# Designing an antibody against a Bacillota carbohydrate-binding protein

The target was a carbohydrate-binding protein from a Bacillota bacterium.

Target sequence: MDSVTPPKESIFKGDGVLVTPTPITAGEEVQVWYAGSLAKSGARQVFLHYGVGPGAWQQVRDIPMTQSSPSVWTCTIRAASGGRLEMCFHDGAGNWDNNFGKNWSYTIHTGLRQ

Starting antibody Fv, numbered sequentially along each chain: VH: QVQLQESGPGLVKPSETLSLTCTVSGGSVSNTNNIWGWIRQPPGKGLEWIGSILSSGFALYNPSLKSRVTISVDTSKNQFSLKMNSMTAADTAVYYCARSNPDPRQPLSPKQGAKWDYWGQGTLVTVSS VL: QSALTQPPSVSGAPGQRVAISCTGSSANIGAGYAVHWYQQLPRTAPKLLIYGNNKRPSGVPDRFSGSQSGTSASLVITGLQPEDEADYFCQSFDRSLYAWVFGTGTKVTVL

Modelled complex:
Amino acid sequence: MDSVTPPKESIFKGDGVLVTPTPITAGEEVQVWYAGSLAKSGARQVFLHYGVGPGAWQQVRDIPMTQSSPSVWTCTIRAASGGRLEMCFHDGAGNWDNNFGKNWSYTIHTGLRQ
Amino acid sequence: QVQLQESGPGLVKPSETLSLTCTVSGGSVSNTNNIWGWIRQPPGKGLEWIGSILSSGFALYNPSLKSRVTISVDTSKNQFSLKMNSMTAADTAVYYCARSNPDPRQPLSPKQGAKWDYWGQGTLVTVSS
Amino acid sequence: QSALTQPPSVSGAPGQRVAISCTGSSANIGAGYAVHWYQQLPRTAPKLLIYGNNKRPSGVPDRFSGSQSGTSASLVITGLQPEDEADYFCQSFDRSLYAWVFGTGTKVTVL
Repeated sequence: MDSVTPPKESIFKGDGVLVTPTPITAGEEVQVWYAGSLAKSGARQVFLHYGVGPGAWQQVRDIPMTQSSPSVWTCTIRAASGGRLEMCFHDGAGNWDNNFGKNWSYTIHTGLRQ
Repeated sequence: QVQLQESGPGLVKPSETLSLTCTVSGGSVSNTNNIWGWIRQPPGKGLEWIGSILSSGFALYNPSLKSRVTISVDTSKNQFSLKMNSMTAADTAVYYCARSNPDPRQPLSPKQGAKWDYWGQGTLVTVSS
Repeated sequence: QSALTQPPSVSGAPGQRVAISCTGSSANIGAGYAVHWYQQLPRTAPKLLIYGNNKRPSGVPDRFSGSQSGTSASLVITGLQPEDEADYFCQSFDRSLYAWVFGTGTKVTVL
């Protein structure tokens, strides 16, 4: 699978997370980019921890990300059939970035077709 | 109520391999929030983190020990284990298994790190001929 | 040569205040890694006492408090009780070692 070009660091000015494309369409692949505090602290591995919300997360998965540059991590996931994509990150050593409890949350659009 | 119980030999000869198992009850080693750890304490001395493992099998080791240590998880038995090669008298210690569990619904500092909130009772391993 | 250094012992009379320092470096506490504290009663496993520098788990009395400043942390016990006689360990992450490190340990004696 070919890697995509990393976003420029200016895109990460807020909380260091970018999800593309948005809006998220159910069943389609999305790219997650992470340049938050774990990356800035020199984590040697970053994991995406994600599930389906709202509320208690369903179908929780924990997958390793790929380092695309010294300060940027990325992975590709497939969006669920609906609900919300809920995410946070960790380094496998117990250091978590959950956006101070807010996490990262995106609506998954069903996108009715045909 | 998570409970952790170490099992394995209490006596190991020099140069042999230590093999310990931690059996988890009241919870699951498959939980993706948890980190499972091994920590040891030589008699009368301080605590030393040996290593840890995620349910996925991703392990992290103390660099001072990593050449001789393997940690693994067996989800079918709800267990995780420690193997440590080339034991010496300096390895005589109480060995603890432990769990770290963040609460993902609470605000976490990005550098909060593993806090070991459940511990087994410990098992003394003596290295002697 | 421990990454986190604590005094070997401190003592106090019942009702008194004792403080336990945990001295680290720019590679651990000074890099912003949280400090956790453990109490170990004789012949028992350690128990989490303070996490995230200053938070108490459920069941830990409010006479136990923690703080962090610069490259160091402190555990304070007020209203010292006989049952507080134990060993106390700090813990943090060291990014140079890339390891979780425990402090050297402090024995608290209640006089």

All structures and outcomes here are model predictions, untested by experiment.

## Round 1

Three heavy-chain substitutions came together: leucine 108 to threonine, glycine 113 to arginine and alanine 114 to glycine. Leu108 had rested against target Trp96 and Asn98, Gly113 had hydrogen-bonded to target Gly94 and Asn95, and Ala114 had grazed target Ala93 and Gly94.

The variant underperformed in silico. Thr108 bonded to Asn98 and Gly114 to Gly94, but perhaps neither made up for losing the leucine's cover of Trp96 and Gly113's bonds.

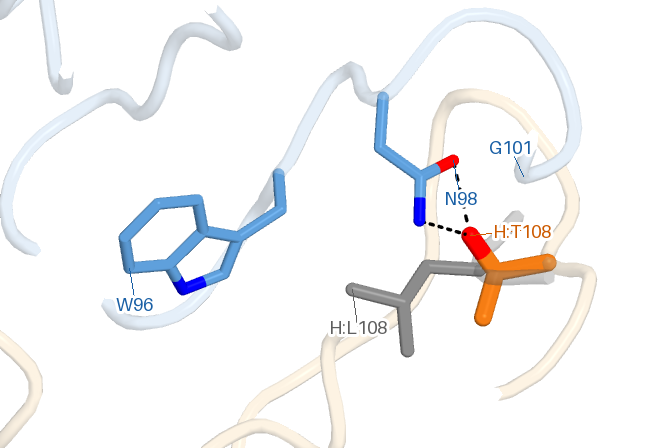
Heavy-chain leucine 108 to threonine near target Trp96 and Asn98, with the old side chain gray, the new one orange and target residues blue. Each close-up shows one of several predicted models, with close polar atoms joined by dashes; a bond that most other predictions lack is treated as absent in the text.

## Round 2

Light-chain tyrosine 98 was changed to tryptophan. The tyrosine had lain against target Arg44 and hydrogen-bonded to its backbone.

Performance was about level, so the parent sequence stayed. Tryptophan lost the bond but covered target Ala43 as well as Arg44, apparently an even trade.

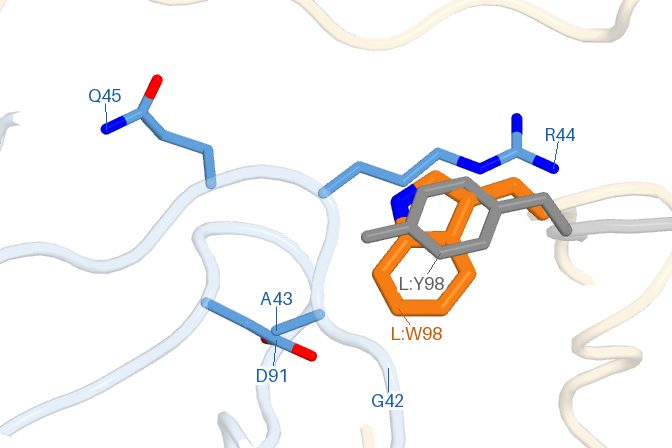
Light-chain tyrosine 98 to tryptophan, beside target Ala43 and Arg44.

## Round 3

Heavy-chain phenylalanine 58, which sat against target Gln45, Phe47 and Gly92, became tyrosine.

This outperformed the parent sequence in silico and replaced it. Tyr58 kept the same partners, while heavy-chain Leu54 reached target Gly92 and heavy-chain Pro104 reached target His49 and Asn103. The added hydroxyl showed no hydrogen bond to the target, so the benefit may have come from a subtle reseating of the loops.

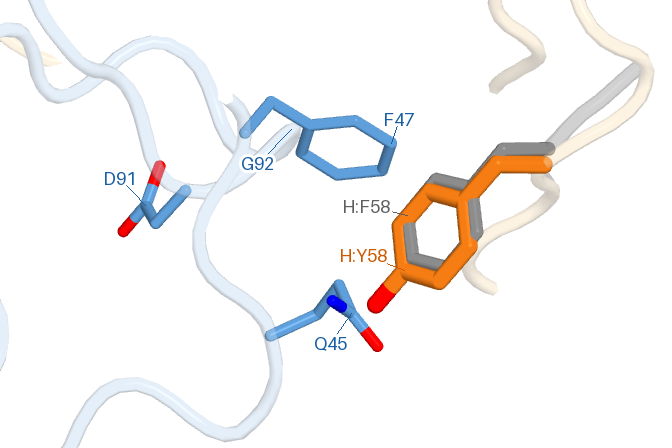
Heavy-chain phenylalanine 58 to tyrosine, with target Gln45, Phe47 and Gly92.

## Round 4

The heavy-chain substitutions were asparagine 33 to valine, isoleucine 35 to leucine and proline 110 to serine. Asn33 had hydrogen-bonded to target His49, Ile35 had skimmed target Gly92 to Gly94, and Pro110 had touched target Ser37 and Asp97.

Together they outperformed in silico and were carried forward. Val33 met target Trp96, and Leu35 settled against Ala93. Ser110 touched target Leu38 and hydrogen-bonded to Ser37 and, through the backbone amide that proline lacks, probably also reached the Trp96 backbone. Both nonpolar fit and new bonding may have helped.

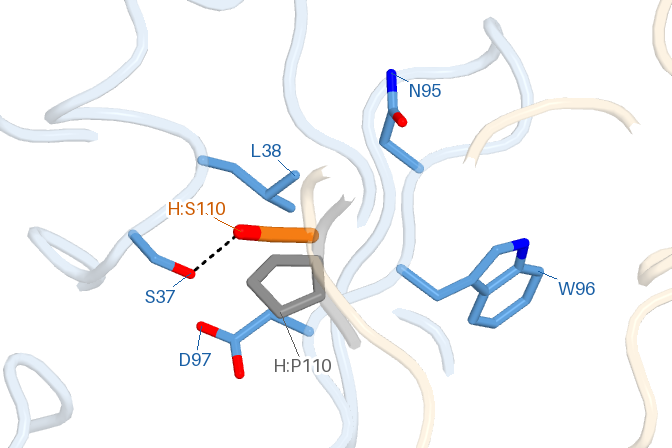
Heavy-chain proline 110 to serine, among target Ser37, Leu38, Trp96 and Asp97.

## Round 5

Next came heavy-chain threonine 32 to serine, leucine 54 to isoleucine and proline 104 to isoleucine. Thr32 had contacted target Asp62, Leu54 had covered target Phe47, His90 and Gly92, and Pro104 now only brushed target Asn98.

The combination outperformed in silico, becoming the parent sequence. Ser32 retained Asp62, and Ile54 retained Phe47 and Gly92. Ile104 leaned on target Trp96 and made a backbone hydrogen bond to Asn98, a plausible source of the gain, though it was never tried alone.

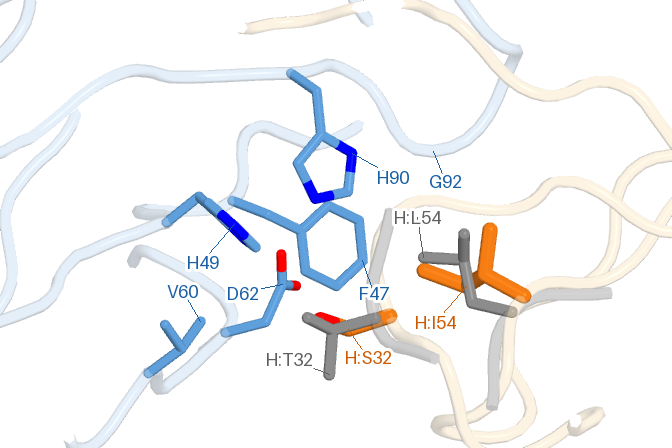
Heavy-chain leucine 54 to isoleucine and threonine 32 to serine, with target Phe47, Asp62, His90 and Gly92.

## Round 6

Heavy-chain isoleucine 104 to phenylalanine and leucine 108 to proline accompanied light-chain tyrosine 33 to arginine. Both heavy-chain residues had touched target Trp96 and bonded to Asn98, while Tyr33 had grazed target Ser41 and Asn95.

In silico, the set underperformed. Pro108 kept Trp96 and the bond, and Arg33 bonded to Ser41, but Phe104 found no stable contact. Its ring may have been too bulky, or the proline may have distorted the loop.

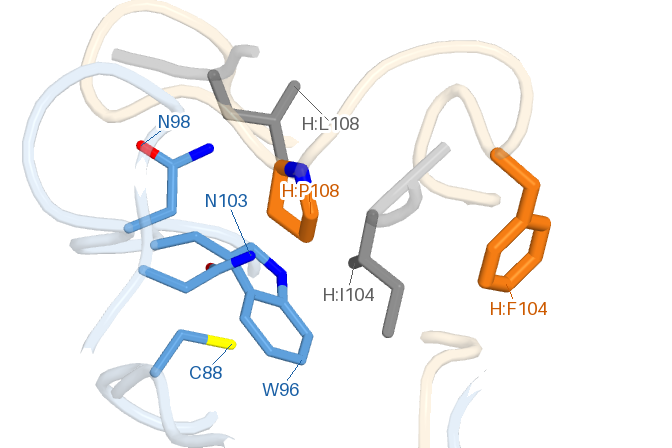
Heavy-chain leucine 108 to proline and isoleucine 104 to phenylalanine near target Trp96 and Asn98, with the old binder overlaid on the new pose.

## Round 7

Heavy-chain leucine 60, a neighbor of target Ala93, was changed to isoleucine.

The result was essentially a tie, and leucine stayed. Isoleucine touched the same alanine, suggesting that either branched shape suited this small nonpolar spot.

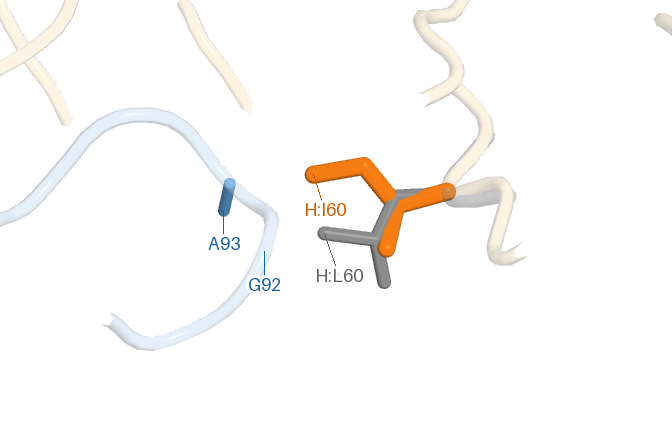
Heavy-chain leucine 60 to isoleucine, beside target Gly92 and Ala93.

## Round 8

Heavy-chain glycine 113 to arginine was tried alone. By now the glycine made only light contact with target Gly94 and Asn95.

Arginine underperformed in silico, despite forming a salt bridge with target Asp91 and resting on Asn95. Heavy-chain Ser110 lost its hold on target Ser37, Leu38 and Asp97, so accommodating a side chain probably disturbed the loop.

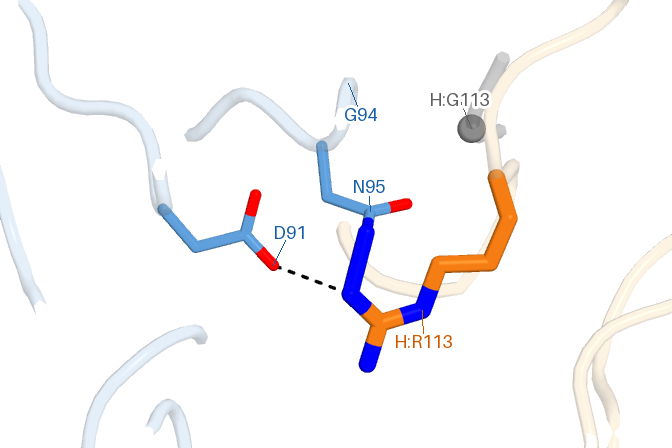
Heavy-chain glycine 113 to arginine, with target Asp91, Gly94 and Asn95.

## Round 9

Heavy-chain serine 109, at the fringe of target Trp96 and Phe100, became glycine.

Little changed in silico, and the parent sequence was retained. Glycine still brushed Trp96, and the serine side chain had probably contributed little.

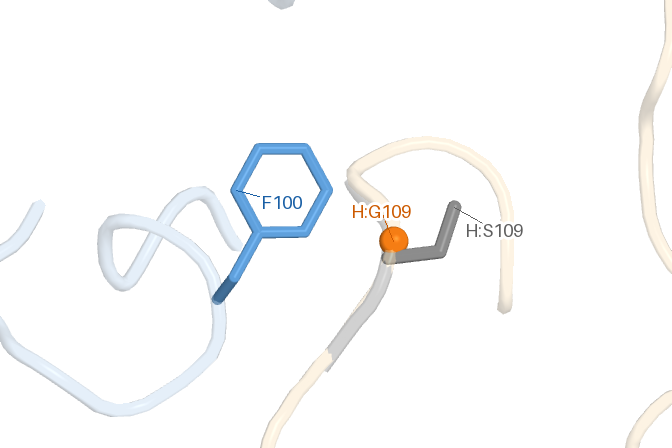
Heavy-chain serine 109 to glycine, near target Phe100.

## Round 10

This round combined heavy-chain valine 33 to threonine, leucine 35 to histidine and serine 110 to arginine. Val33 had touched target Trp96 and Leu35 target Ala93, while Ser110 had bonded to target Ser37 and contacted Leu38 and Asp97.

The trio underperformed in silico. His35 hydrogen-bonded to the backbone of target Gly92 and Gly94, but Thr33 shifted to target His49 and Arg110 to target Phe100. The new bonds may not have repaid the cost of burying polar groups and giving up the serine's site.

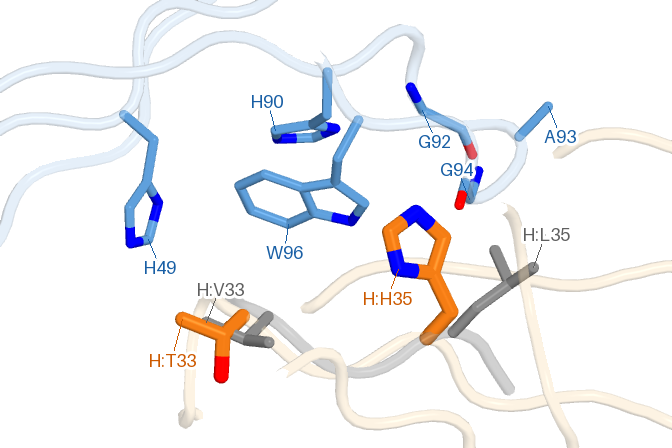
Heavy-chain leucine 35 to histidine and valine 33 to threonine, with target His49, Gly92, Ala93, Gly94 and Trp96.

## Round 11

Heavy-chain tyrosine 58 to asparagine was joined by light-chain tyrosine 33 to glutamate and tyrosine 98 to phenylalanine. Tyr58 had spanned target Gln45, Phe47 and Gly92, Tyr33 had skimmed target Ser41 and Asn95, and Tyr98 had bonded to the target Arg44 backbone.

This variant underperformed the parent sequence in silico. Asn58 bonded to Gln45 and kept Phe47 but lost Gly92, and Glu33 made little contact. Phe98 touched target Arg44, Gln45 and Asp91 but had no hydroxyl to bond with. Losing that bond had been tolerated with tryptophan, which makes the missing ring at 58 a reasonable suspect.

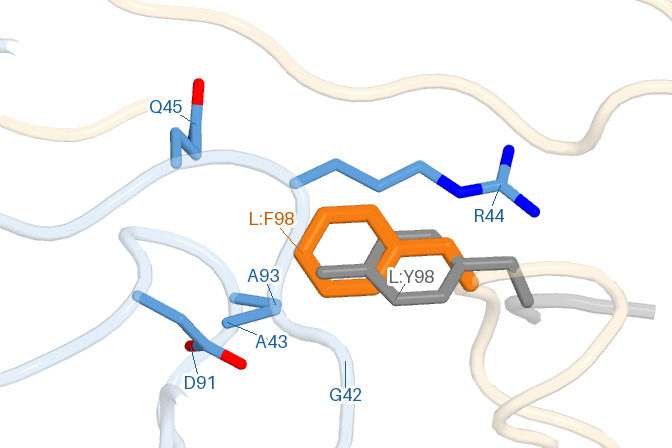
Light-chain tyrosine 98 to phenylalanine, with target Arg44, Gln45 and Asp91.

## Round 12

The heavy chain received isoleucine 54 to proline, glutamine 106 to leucine and glycine 113 to alanine. Ile54 had covered target Phe47 and Gly92, Gln106 had bonded to target Asn98 through its own backbone, and Gly113 had grazed target Gly94 and Asn95.

The design underperformed in silico by a wide margin. Leu106 preserved the backbone bond and Ala113 made one to Asn95. Pro54, however, left Phe47, and heavy-chain Tyr58 slipped off target Gln45 and Gly92. Proline may have reshaped this CDR-H2 loop, although the other substitutions could share the blame.

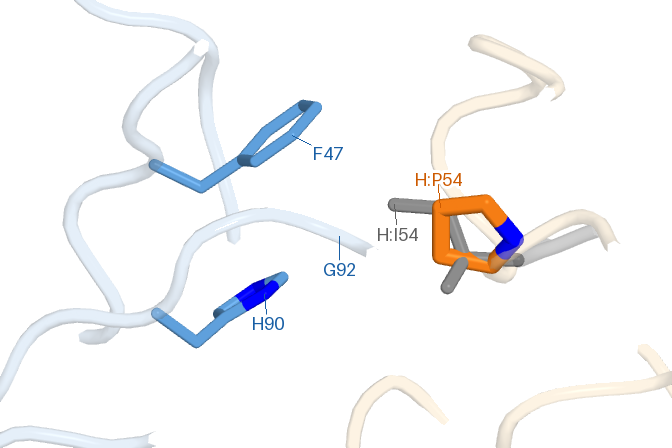
Heavy-chain isoleucine 54 to proline, near target Phe47, His90 and Gly92.

## Round 13

Heavy-chain leucine 108 was changed to arginine. The leucine had lain against target Trp96 and Asn98, with a backbone hydrogen bond to the latter.

The substitution underperformed in silico. Arg108 lost both partners and instead formed a backbone bond with target Phe100, whose contact with heavy-chain Pro107 disappeared. A long, charged side chain was probably a poor match for the tryptophan surface.

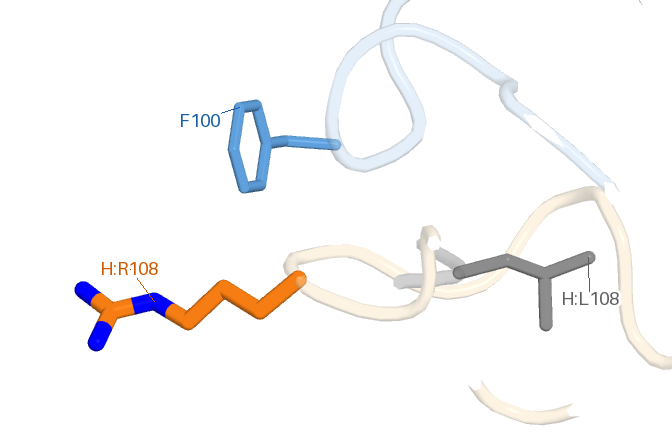
Heavy-chain leucine 108 to arginine near target Phe100, with the old binder overlaid on the new pose.

## Round 14

Heavy-chain tyrosine 58 to asparagine and serine 110 to methionine were paired with light-chain tyrosine 98 to proline. Tyr58 had covered target Gln45, Phe47 and Gly92, while Ser110 and Tyr98 had hydrogen-bonded to target Ser37 and Arg44, respectively.

Here the variant underperformed heavily in silico. Asn58 again bonded to Gln45 but lost Gly92. Met110 and Pro98 touched their predecessors' partners without hydrogen-bonding to them. Removing both rings along with those bonds probably weakened several parts of the modelled interface at once.

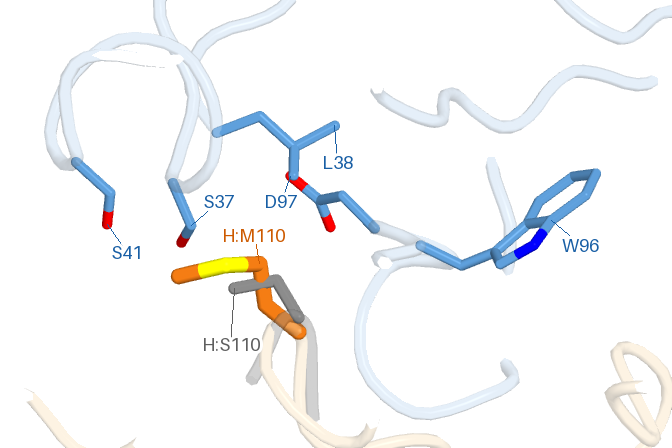
Heavy-chain serine 110 to methionine, among target Ser37, Leu38 and Asp97.

## The best design

The best design came from round 5 and carried the substitutions of rounds 3, 4 and 5. It far outperformed the starting antibody in silico, with a confidently predicted interface.

Final sequence: VH: QVQLQESGPGLVKPSETLSLTCTVSGGSVSNSVNLWGWIRQPPGKGLEWIGSIISSGYALYNPSLKSRVTISVDTSKNQFSLKMNSMTAADTAVYYCARSNPDIRQPLSSKQGAKWDYWGQGTLVTVSS VL: QSALTQPPSVSGAPGQRVAISCTGSSANIGAGYAVHWYQQLPRTAPKLLIYGNNKRPSGVPDRFSGSQSGTSASLVITGLQPEDEADYFCQSFDRSLYAWVFGTGTKVTVL

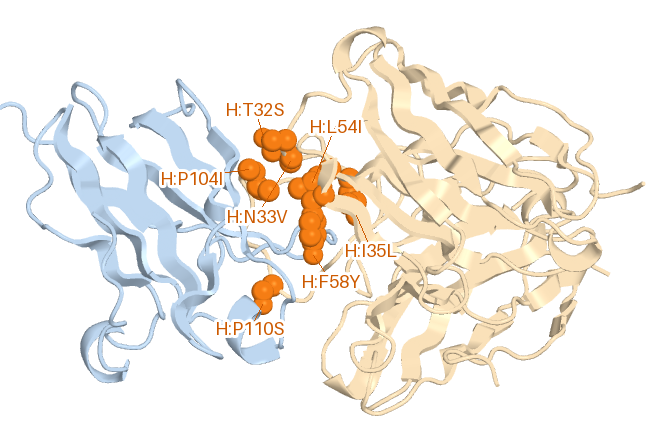
The final complex, with the target pale blue, the binder pale orange and side chains that differ from the start as orange spheres.

## What this target wants

The predictions favored nonpolar cover for target Trp96, supplied by heavy-chain Val33, Pro102, Ile104 and Leu108, with backbone hydrogen bonds from heavy-chain 104, 106 and 108 to target Asn98. Target Phe47 and Gly92 suited tyrosine at heavy-chain 58 and a branched aliphatic residue at 54. Target Ala93 took similar aliphatic side chains at heavy-chain 35 and 60, and its backbone bonded to light-chain Trp100.

The favored designs also had a small, hydrogen-bonding serine at heavy-chain 110 for target Ser37, glycine at heavy-chain 113, and tyrosine or tryptophan at light-chain 98 against target Arg44.

The clearest thing to avoid was arginine at heavy-chain 108 or 113. Proline at heavy-chain 54 or light-chain 98, asparagine at heavy-chain 58 and long side chains at heavy-chain 110 were also suspect, though tried only in combinations. A new salt bridge or hydrogen bond was no guarantee of a better prediction when existing contacts were lost.